User: A tryptophan sits on a helix at this site on 7-carboxy-7-deazaguanine synthase from Actinomycetes, offering a broad ring to pack against. How does my 68-residue minibinder meet it?

Target: MRPGGGVRHTRRRAPDGSLLLSETFVSLQGEGPSAGERAVFVRLAGCNLTCTWCDTSYSWDWARYDPWVETSIADPVVLAADLDRLAGPHTRLLVLTGGEPLLQQPSVVALLAALRARRPALRCEVETNGTITPTDALVPLVHRFVVSPKLPHAGSAAARIHPQALRALLDLPGSVLKIVLDGPGDLPQVASLAATAGATPDRVWLMPRATTTTEVLAGMRALADPAVDHGYNLSGRTHILLWGPKRGR

Starting binder: SKPEQYKRAREILEEYREALKKVDTEEEMEKVFDEFVDKYLPEFGPLVRLQLFIELDNILEEEKEARQ

Structure prediction before any mutation:
Amino acid sequence: MRPGGGVRHTRRRAPDGSLLLSETFVSLQGEGPSAGERAVFVRLAGCNLTCTWCDTSYSWDWARYDPWVETSIADPVVLAADLDRLAGPHTRLLVLTGGEPLLQQPSVVALLAALRARRPALRCEVETNGTITPTDALVPLVHRFVVSPKLPHAGSAAARIHPQALRALLDLPGSVLKIVLDGPGDLPQVASLAATAGATPDRVWLMPRATTTTEVLAGMRALADPAVDHGYNLSGRTHILLWGPKRGR
Amino acid sequence: SKPEQYKRAREILEEYREALKKVDTEEEMEKVFDEFVDKYLPEFGPLVRLQLFIELDNILEEEKEARQ
């Protein structure tokens, strides 16, 4: 029997130690096992694919989503102080999300270490697409990975699946799979992903693909009995129920 | 211009992937990474420089993992 987690690679620190940041805000976590909890959110920018510059939407959609406007460079220590102020006295959860935040692990480690020094009891959840293995330096700073591998699109396109990364992420106790479904027809693929990740059913959260209140409710109703029957959990999208698909949630 | 910077960055990433294919050890792969960072990142302003660095590092770590 091997020790927990495989050999983890160390991600390189950026030359100036900076983070590529999209936004920060305080809201309620709307999804997964922490749904309803007040959290400070950090959204990192950056593509998680090796061919990010070839992503057509990013290349031609730049008039709408200018990265020079939508992203910034942040120093981890300065950002930790800013997040401490933003969080205030009542926040116990940081949600690190993105893009794919695991692309920037050395700078994330610096950020989370600085935050822990300020708030030792602050819990950290990392939302990730499951394609990148967490480093040994990162794992002790994370309370939970919320891992959302993509299901294949309709037709023959396949989701990018990285079994070693999924396994490593789920080795952290408390980490979960949160899988977006179009409906119960996707359940065989959910079972396949759970097996690949080594996740028992109690660590699987089903979530409907939805952008409106009506879609969230209908999707949750369609998934409720299947979730119970398979021993899974059901995630809502509480922020959509509360505010619709508004940015900054 | 921004389109030219991103086209240039994609060309660099393609060259980098090819250079990594020509070496066998993690030490050699890390030397390739260091060479590309030193040679090419200075061509760009801070934002693209950070983005390109993140991509070079990600490709390196993916390649190391695949050869494990």

Model: That is the target's Trp68, touched by binder Lys2, Leu47 and Val48. The binder's third helix makes most of the interface, running past target Leu20 and the loop from Arg11 to Pro15, while its first helix leans on target Trp53. All structures and binding effects here are computed, and none has been tested experimentally. Each step is compared with the reference, the best design so far.

User: Would Ala9Ile with Asp57Phe be a step backward for this binder?

Model: Yes, predicted binding worsens. Binder Ala9, in the first helix, rests on target Trp53, and Asp57, in the third, touches target Arg11 and hydrogen-bonds to the Arg12 backbone. A phenyl ring has no polar atoms to offer that loop, but the variant cannot be placed reliably, and either substitution could be responsible.

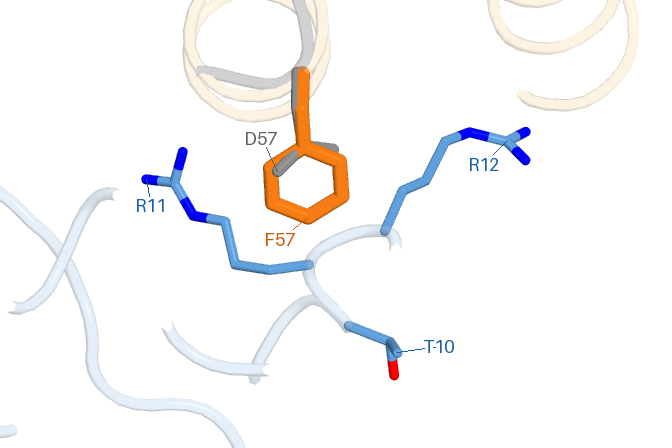
Asp57Phe laid onto the earlier pose near target Thr10, Arg11 and Arg12, with the old side chain gray, the new one orange and target residues blue. These views use one predicted model apiece and draw its polar contacts as dashes; only those that persist from model to model count as bonds in the text.

User: Is it a worse binder than the reference after Lys2Glu, Leu47His and Gln51Phe?

Model: No, it is predicted to bind better, and becomes the reference. In the third helix, His47 keeps leucine's contact with target Trp68, leaves Leu20, reaches Ser72 and Ile73, and hydrogen-bonds to Thr71, which a leucine side chain cannot do. Binder Phe51 stays on target Leu20 and trades Trp53 for Trp62 and Pro67, good partners for an aromatic ring. Binder position 2, in the first helix, still touches Trp68.

The pose shifts too: binder Arg10 and Glu55 gain hydrogen bonds to target Trp62, while binder Ile54 leaves target Leu103. No single substitution can take the credit.

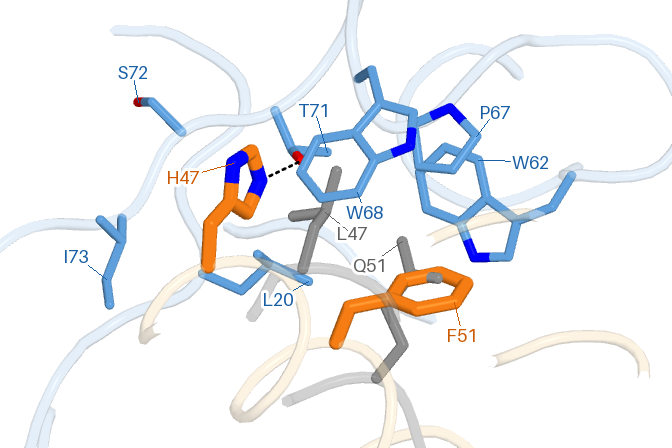
Leu47His and Gln51Phe with target Leu20, Trp62, Pro67, Trp68, Thr71, Ser72 and Ile73.

User: Do Leu50Asp and Gln68Arg disrupt association with the target?

Model: Yes, severely, according to the prediction. Binder Leu50, in the third helix, lies against target Ser18, Leu19, Leu20 and Ile73, whereas the binder's terminal Gln68 only grazes target Arg8. No dependable pose emerges. Burying a charge in that largely nonpolar patch is the likelier cause, though it is not isolated.

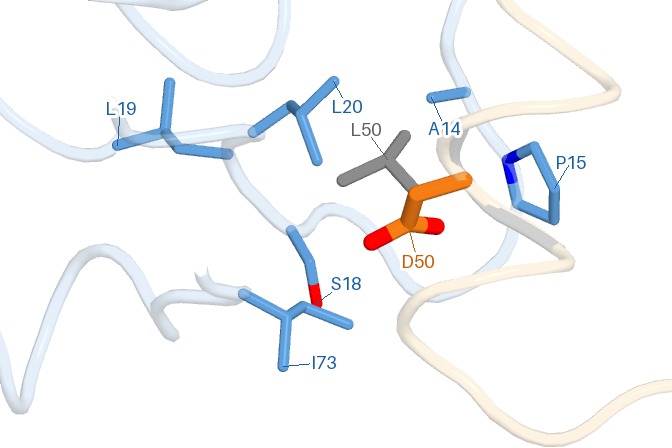
Leu50Asp laid onto the earlier pose, near target Ser18, Leu19, Leu20 and Ile73.

User: What is the net effect of Arg49Ile, Glu55Tyr and Glu61Ala?

Model: A large net loss in predicted binding. In the reference, these third-helix residues respectively touch target Pro15, hydrogen-bond to Trp62 and lie against Arg11. Losing polar partners for the tryptophan and arginine may matter, but without a trustworthy pose the causes cannot be separated.

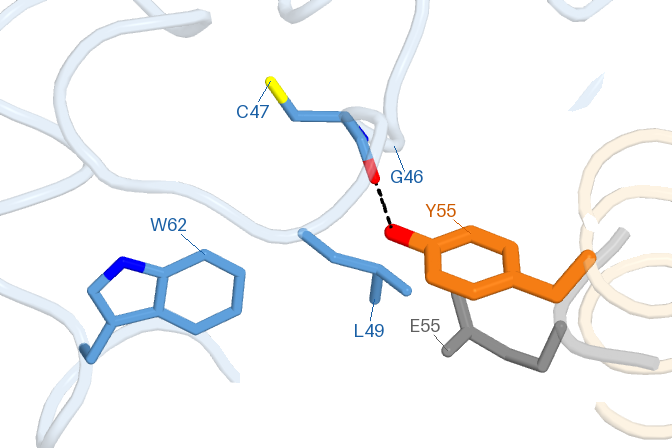
Glu55Tyr with target Gly46, Cys47, Leu49 and Trp62.

User: Does Asp57Tyr alone weaken binding?

Model: Yes, modeled binding falls sharply. Binder Asp57 now makes a salt bridge and a backbone hydrogen bond with target Arg11, and the tyrosine variant finds no convincing placement. Together with the earlier phenylalanine variant, this suggests that the arginine-rich loop prefers a small acid to a bulky ring.

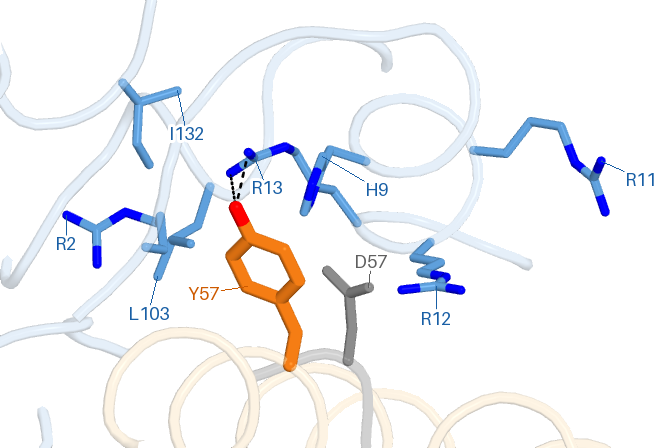
Asp57Tyr with target residues including Arg11, Arg12, Arg13 and Leu103.

User: Should Glu2Ala be considered a downgrade from the reference?

Model: Yes, a predicted downgrade. Alanine still touches target Trp68 and adds a backbone hydrogen bond to it, and binder Asp57 gains a salt bridge with target Arg12. However, the binder loses the His47 contact with target Ser72, the Glu55 hydrogen bond to target Trp62 and the Glu65 contact with target Arg160. Those scattered losses may outweigh the gains.

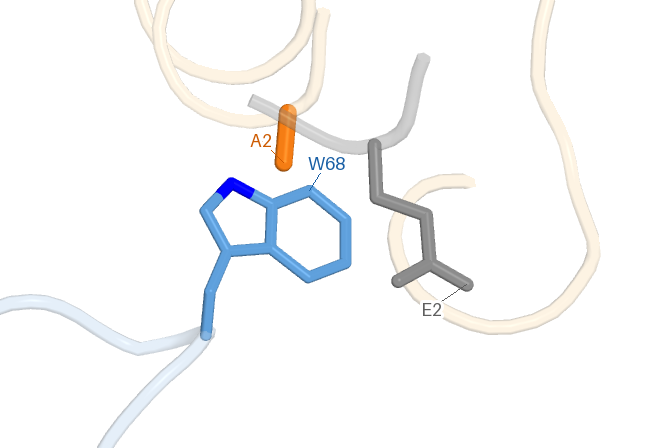
Glu2Ala beside target Trp68.

User: Would Glu2Val set the binder back?

Model: Yes, binding is expected to worsen. Glutamate lies against target Trp68, while the valine variant has no reliable pose to inspect. With alanine also losing, a small hydrophobic side chain seems a poor replacement for the acid, even beside a tryptophan.

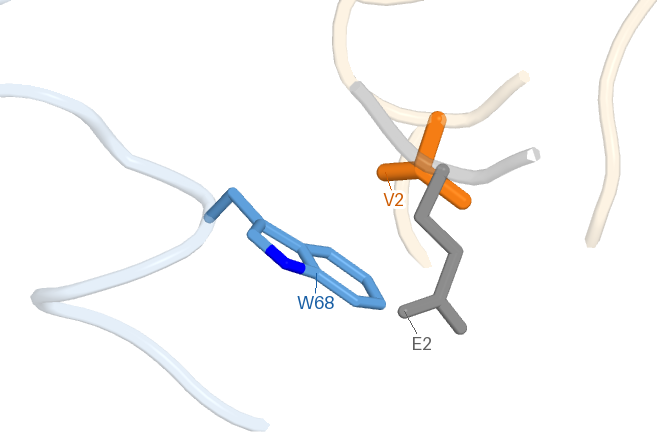
Glu2Val beside target Trp68.

User: Is the binder worse after Phe44Leu and Lys64Leu?

Model: No, it binds better in the prediction, and both substitutions join the reference. Binder Lys64, late in the third helix, has no consistent partner, but leucine there settles against target Arg8, plausibly along the arginine's hydrocarbon stem. The gain comes despite binder Glu65 losing its salt bridge with target Arg160. Binder position 44, in a loop, makes no lasting target contact either way, although it could contribute indirectly.

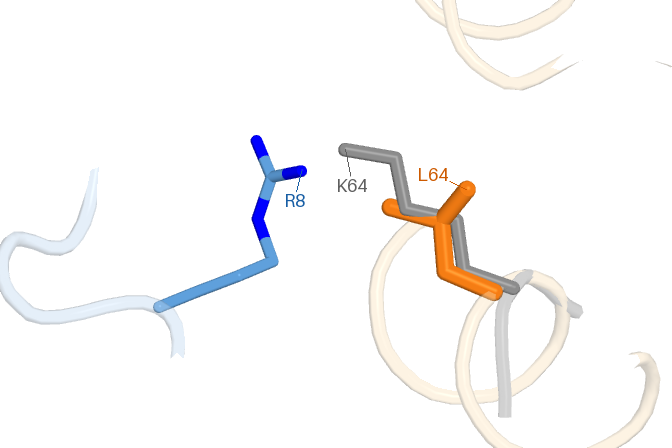
Lys64Leu beside target Arg8.

User: Do Glu26Asp, His47Tyr and Leu60Lys disrupt association?

Model: Yes, predicted association suffers badly. Binder Glu26, in the second helix, forms a salt bridge with target Arg8, binder His47 hydrogen-bonds to the side chain and backbone of target Thr71, and binder Leu60, in the third helix, brushes target Arg12. The variant cannot be placed with confidence. A shorter acid, a larger ring and a positive charge near arginine could each hurt.

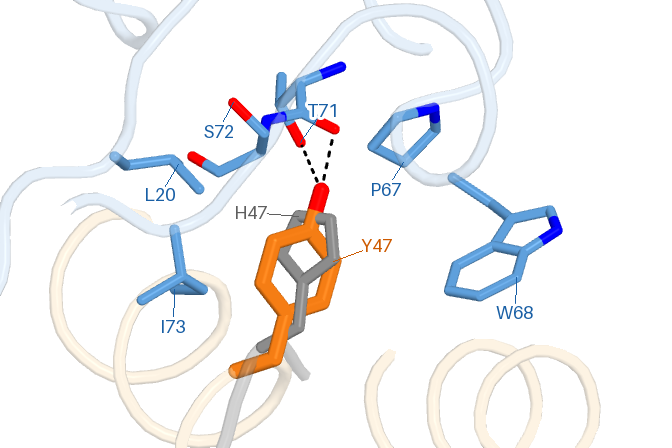
His47Tyr with target Leu20, Pro67, Trp68, Thr71, Ser72 and Ile73.

User: What is the net effect of Glu55Asp?

Model: A large loss in computed binding. Binder Glu55 only skims target Trp62 in this reference, and the variant has no settled pose, so the contacts do not explain a loss this large. Aspartate keeps the charge, leaving its shorter reach or weaker preference for helices as possible reasons.

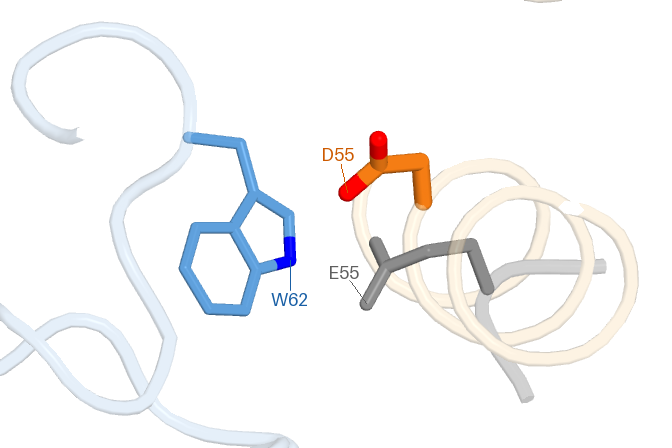
Glu55Asp beside target Trp62.

User: Does Glu26Asp with His47Gly weaken binding?

Model: Yes, greatly, in the prediction. Glycine removes the ring that meets target Trp68, Thr71 and Ser72 and may loosen the binder's helix, while aspartate may fall short of target Arg8. No credible pose remains. Since Glu26Asp also accompanies His47Tyr, neither loss can be pinned on position 47.

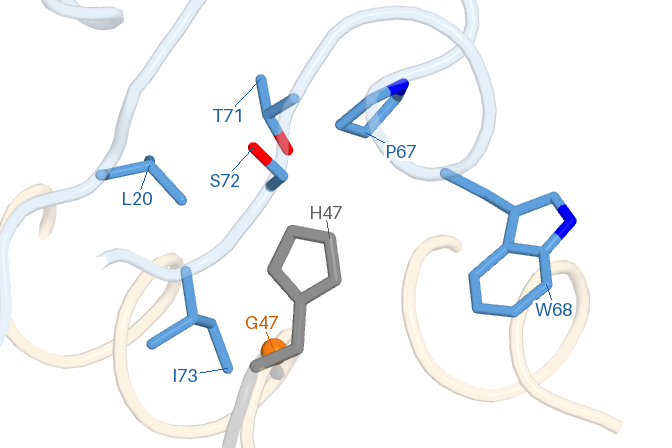
His47Gly with target Leu20, Pro67, Trp68, Thr71, Ser72 and Ile73.

User: Does Phe53Tyr count as a downgrade?

Model: Yes, predicted binding is weaker. Binder Phe53, in the third helix, lies along target Arg12, Arg13, Ala14 and Pro15. Tyrosine keeps only Ala14 and Pro15, and a new salt bridge from binder Glu61 to target Arg2 does not compensate. The added hydroxyl may keep the ring from seating along the loop.

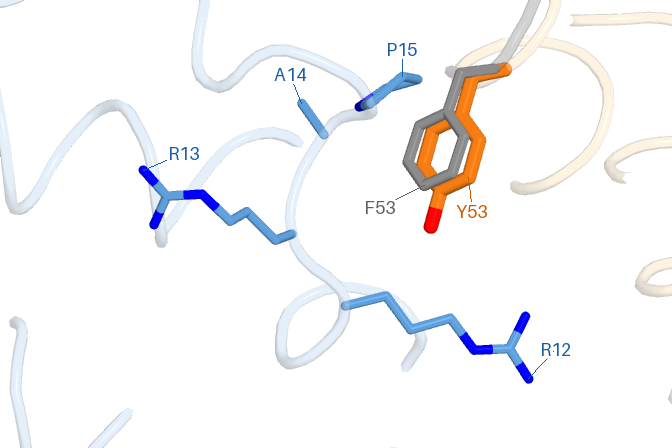
Phe53Tyr with target Arg12, Arg13, Ala14 and Pro15.

User: Would Arg49Tyr be a step backward?

Model: Yes, modeled binding worsens. Tyrosine rests on target Pro15, which the arginine hardly reaches in this reference. But binder His47 loses its hydrogen bond to the target's Thr71 backbone, and binder Phe51 leaves target Leu20. Better local packing appears to come at the expense of more central contacts.

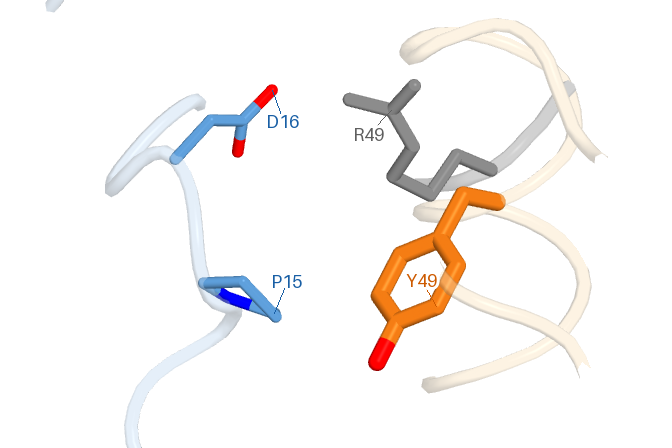
Arg49Tyr with target Pro15 and Asp16.

User: Is the binder worse after Pro46Ile, Leu50Thr and Phe53Gln?

Model: Yes, it is predicted to bind far worse. Binder Pro46, at the start of the third helix, lightly touches target Asp16 and Ile73. Binder Leu50 covers the target's Leu20 patch, and Phe53 lines the target loop leading to Pro15. Making both more polar probably strips away useful packing, although the variant's pose is uncertain and replacing proline may also matter.

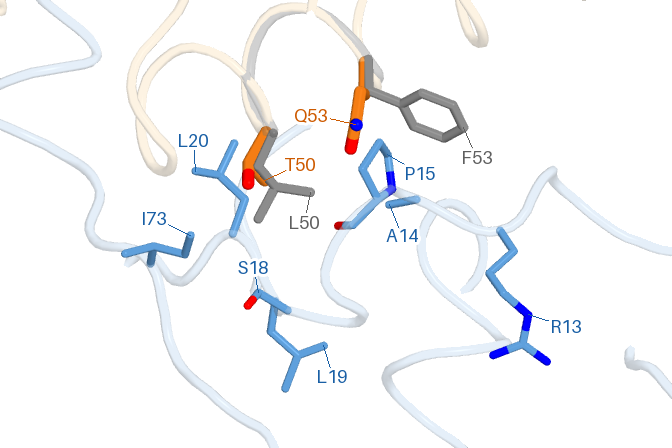
Leu50Thr and Phe53Gln laid onto the earlier pose, near target Arg13, Ala14, Pro15, Leu20 and Ile73.

User: Does Tyr6Phe disrupt association?

Model: No, association is predicted to improve, and this becomes the reference. Binder position 6, in the first helix, sits against target Pro67 and Trp68 with either ring, so the contacts do not explain the gain. Removing the hydroxyl may spare the cost of drawing a polar group out of water against a nonpolar surface.

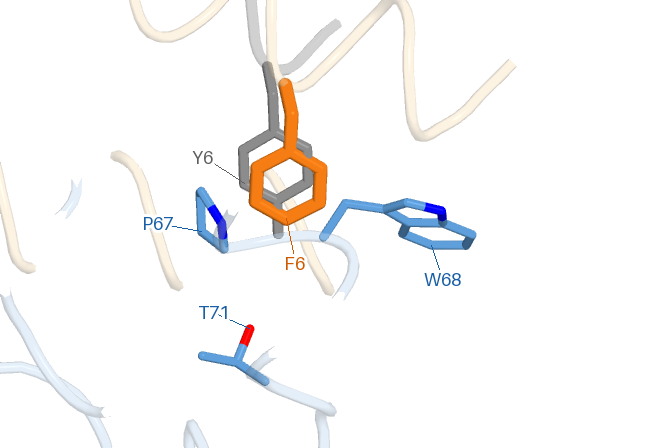
Tyr6Phe with target Pro67, Trp68 and Thr71.

User: What is the net effect of Glu2Asp with Leu64Ile?

Model: Essentially none is predicted, so the reference stays. Binder Asp2 keeps both the negative charge and the contact with target Trp68, while Ile64 meets target Arg8 more faintly than leucine does. Both conservative substitutions seem tolerated, though opposing effects could cancel.

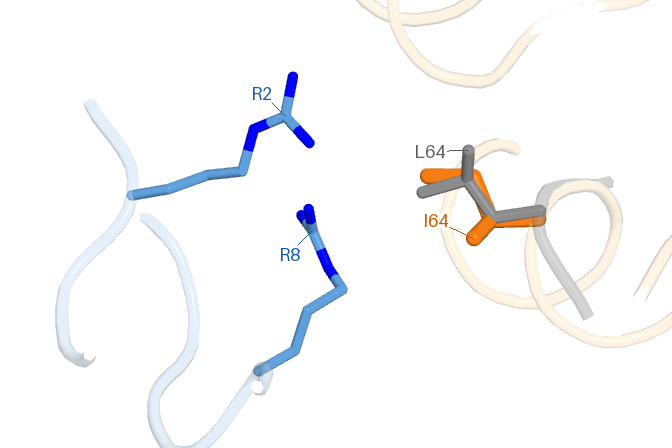
Leu64Ile with target Arg2 and Arg8.

User: Do Glu26Leu and His47Asp weaken binding?

Model: Yes, predicted binding drops steeply. Leucine cannot form the salt bridge with target Arg8, and aspartate lacks the ring that lies against target Trp68, Ser72 and Ile73 while bonding to Thr71. The variant has no reliable placement, and either loss could account for the result.

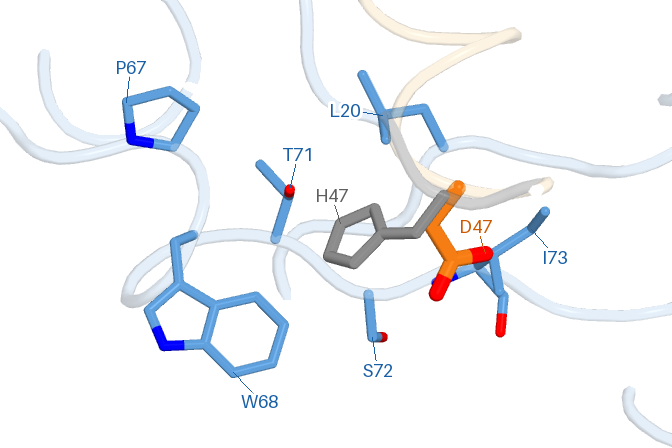
His47Asp laid onto the earlier pose, near target Trp68, Thr71, Ser72 and Ile73.

User: Which design is best overall?

Model: The one carrying Lys2Glu, Tyr6Phe, Phe44Leu, Leu47His, Gln51Phe and Lys64Leu. It is predicted to bind far better than the start, with a confidently modeled interface.

Final binder: SEPEQFKRAREILEEYREALKKVDTEEEMEKVFDEFVDKYLPELGPHVRLFLFIELDNILEEELEARQ

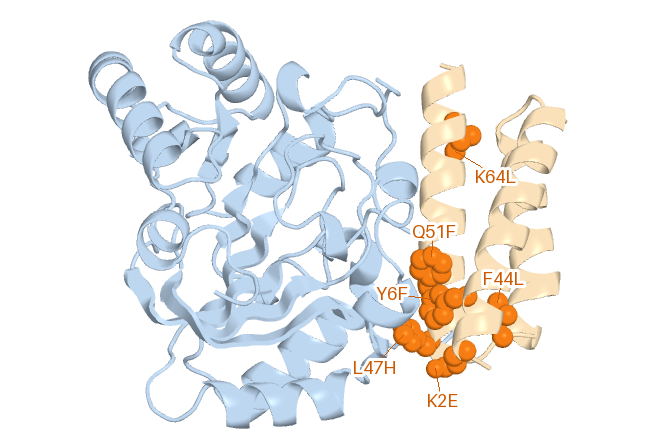
The final complex, with the target pale blue, the binder pale orange and side chains that differ from the start as orange spheres.

User: What does this target want from a binder?

Model: The predictions favor a nonpolar center on the binder's third helix: Leu50, Phe51 and Ile54 around target Leu20, and Phe53 along the target loop from Arg12 to Pro15. Around target Trp68, they favor phenylalanine at binder position 6, an acid at 2, and histidine at 47, which also hydrogen-bonds to target Thr71.

The target's Arg8, Arg11 and Arg12 are met by the binder's acids, Glu26, Glu30, Asp57 and Glu61, with Leu64 adding nonpolar contact. Target Trp62 hydrogen-bonds with binder Arg10 and Glu55.

Single substitutions support the choices at binder positions 2, 6, 53, 55 and 57, and arginine over tyrosine at 49; the rest depend on grouped substitutions or contacts alone. The predictions argue against small nonpolar residues at 2, polar replacements at 50 and 53, a shorter acid at 55 and an aromatic ring at 57.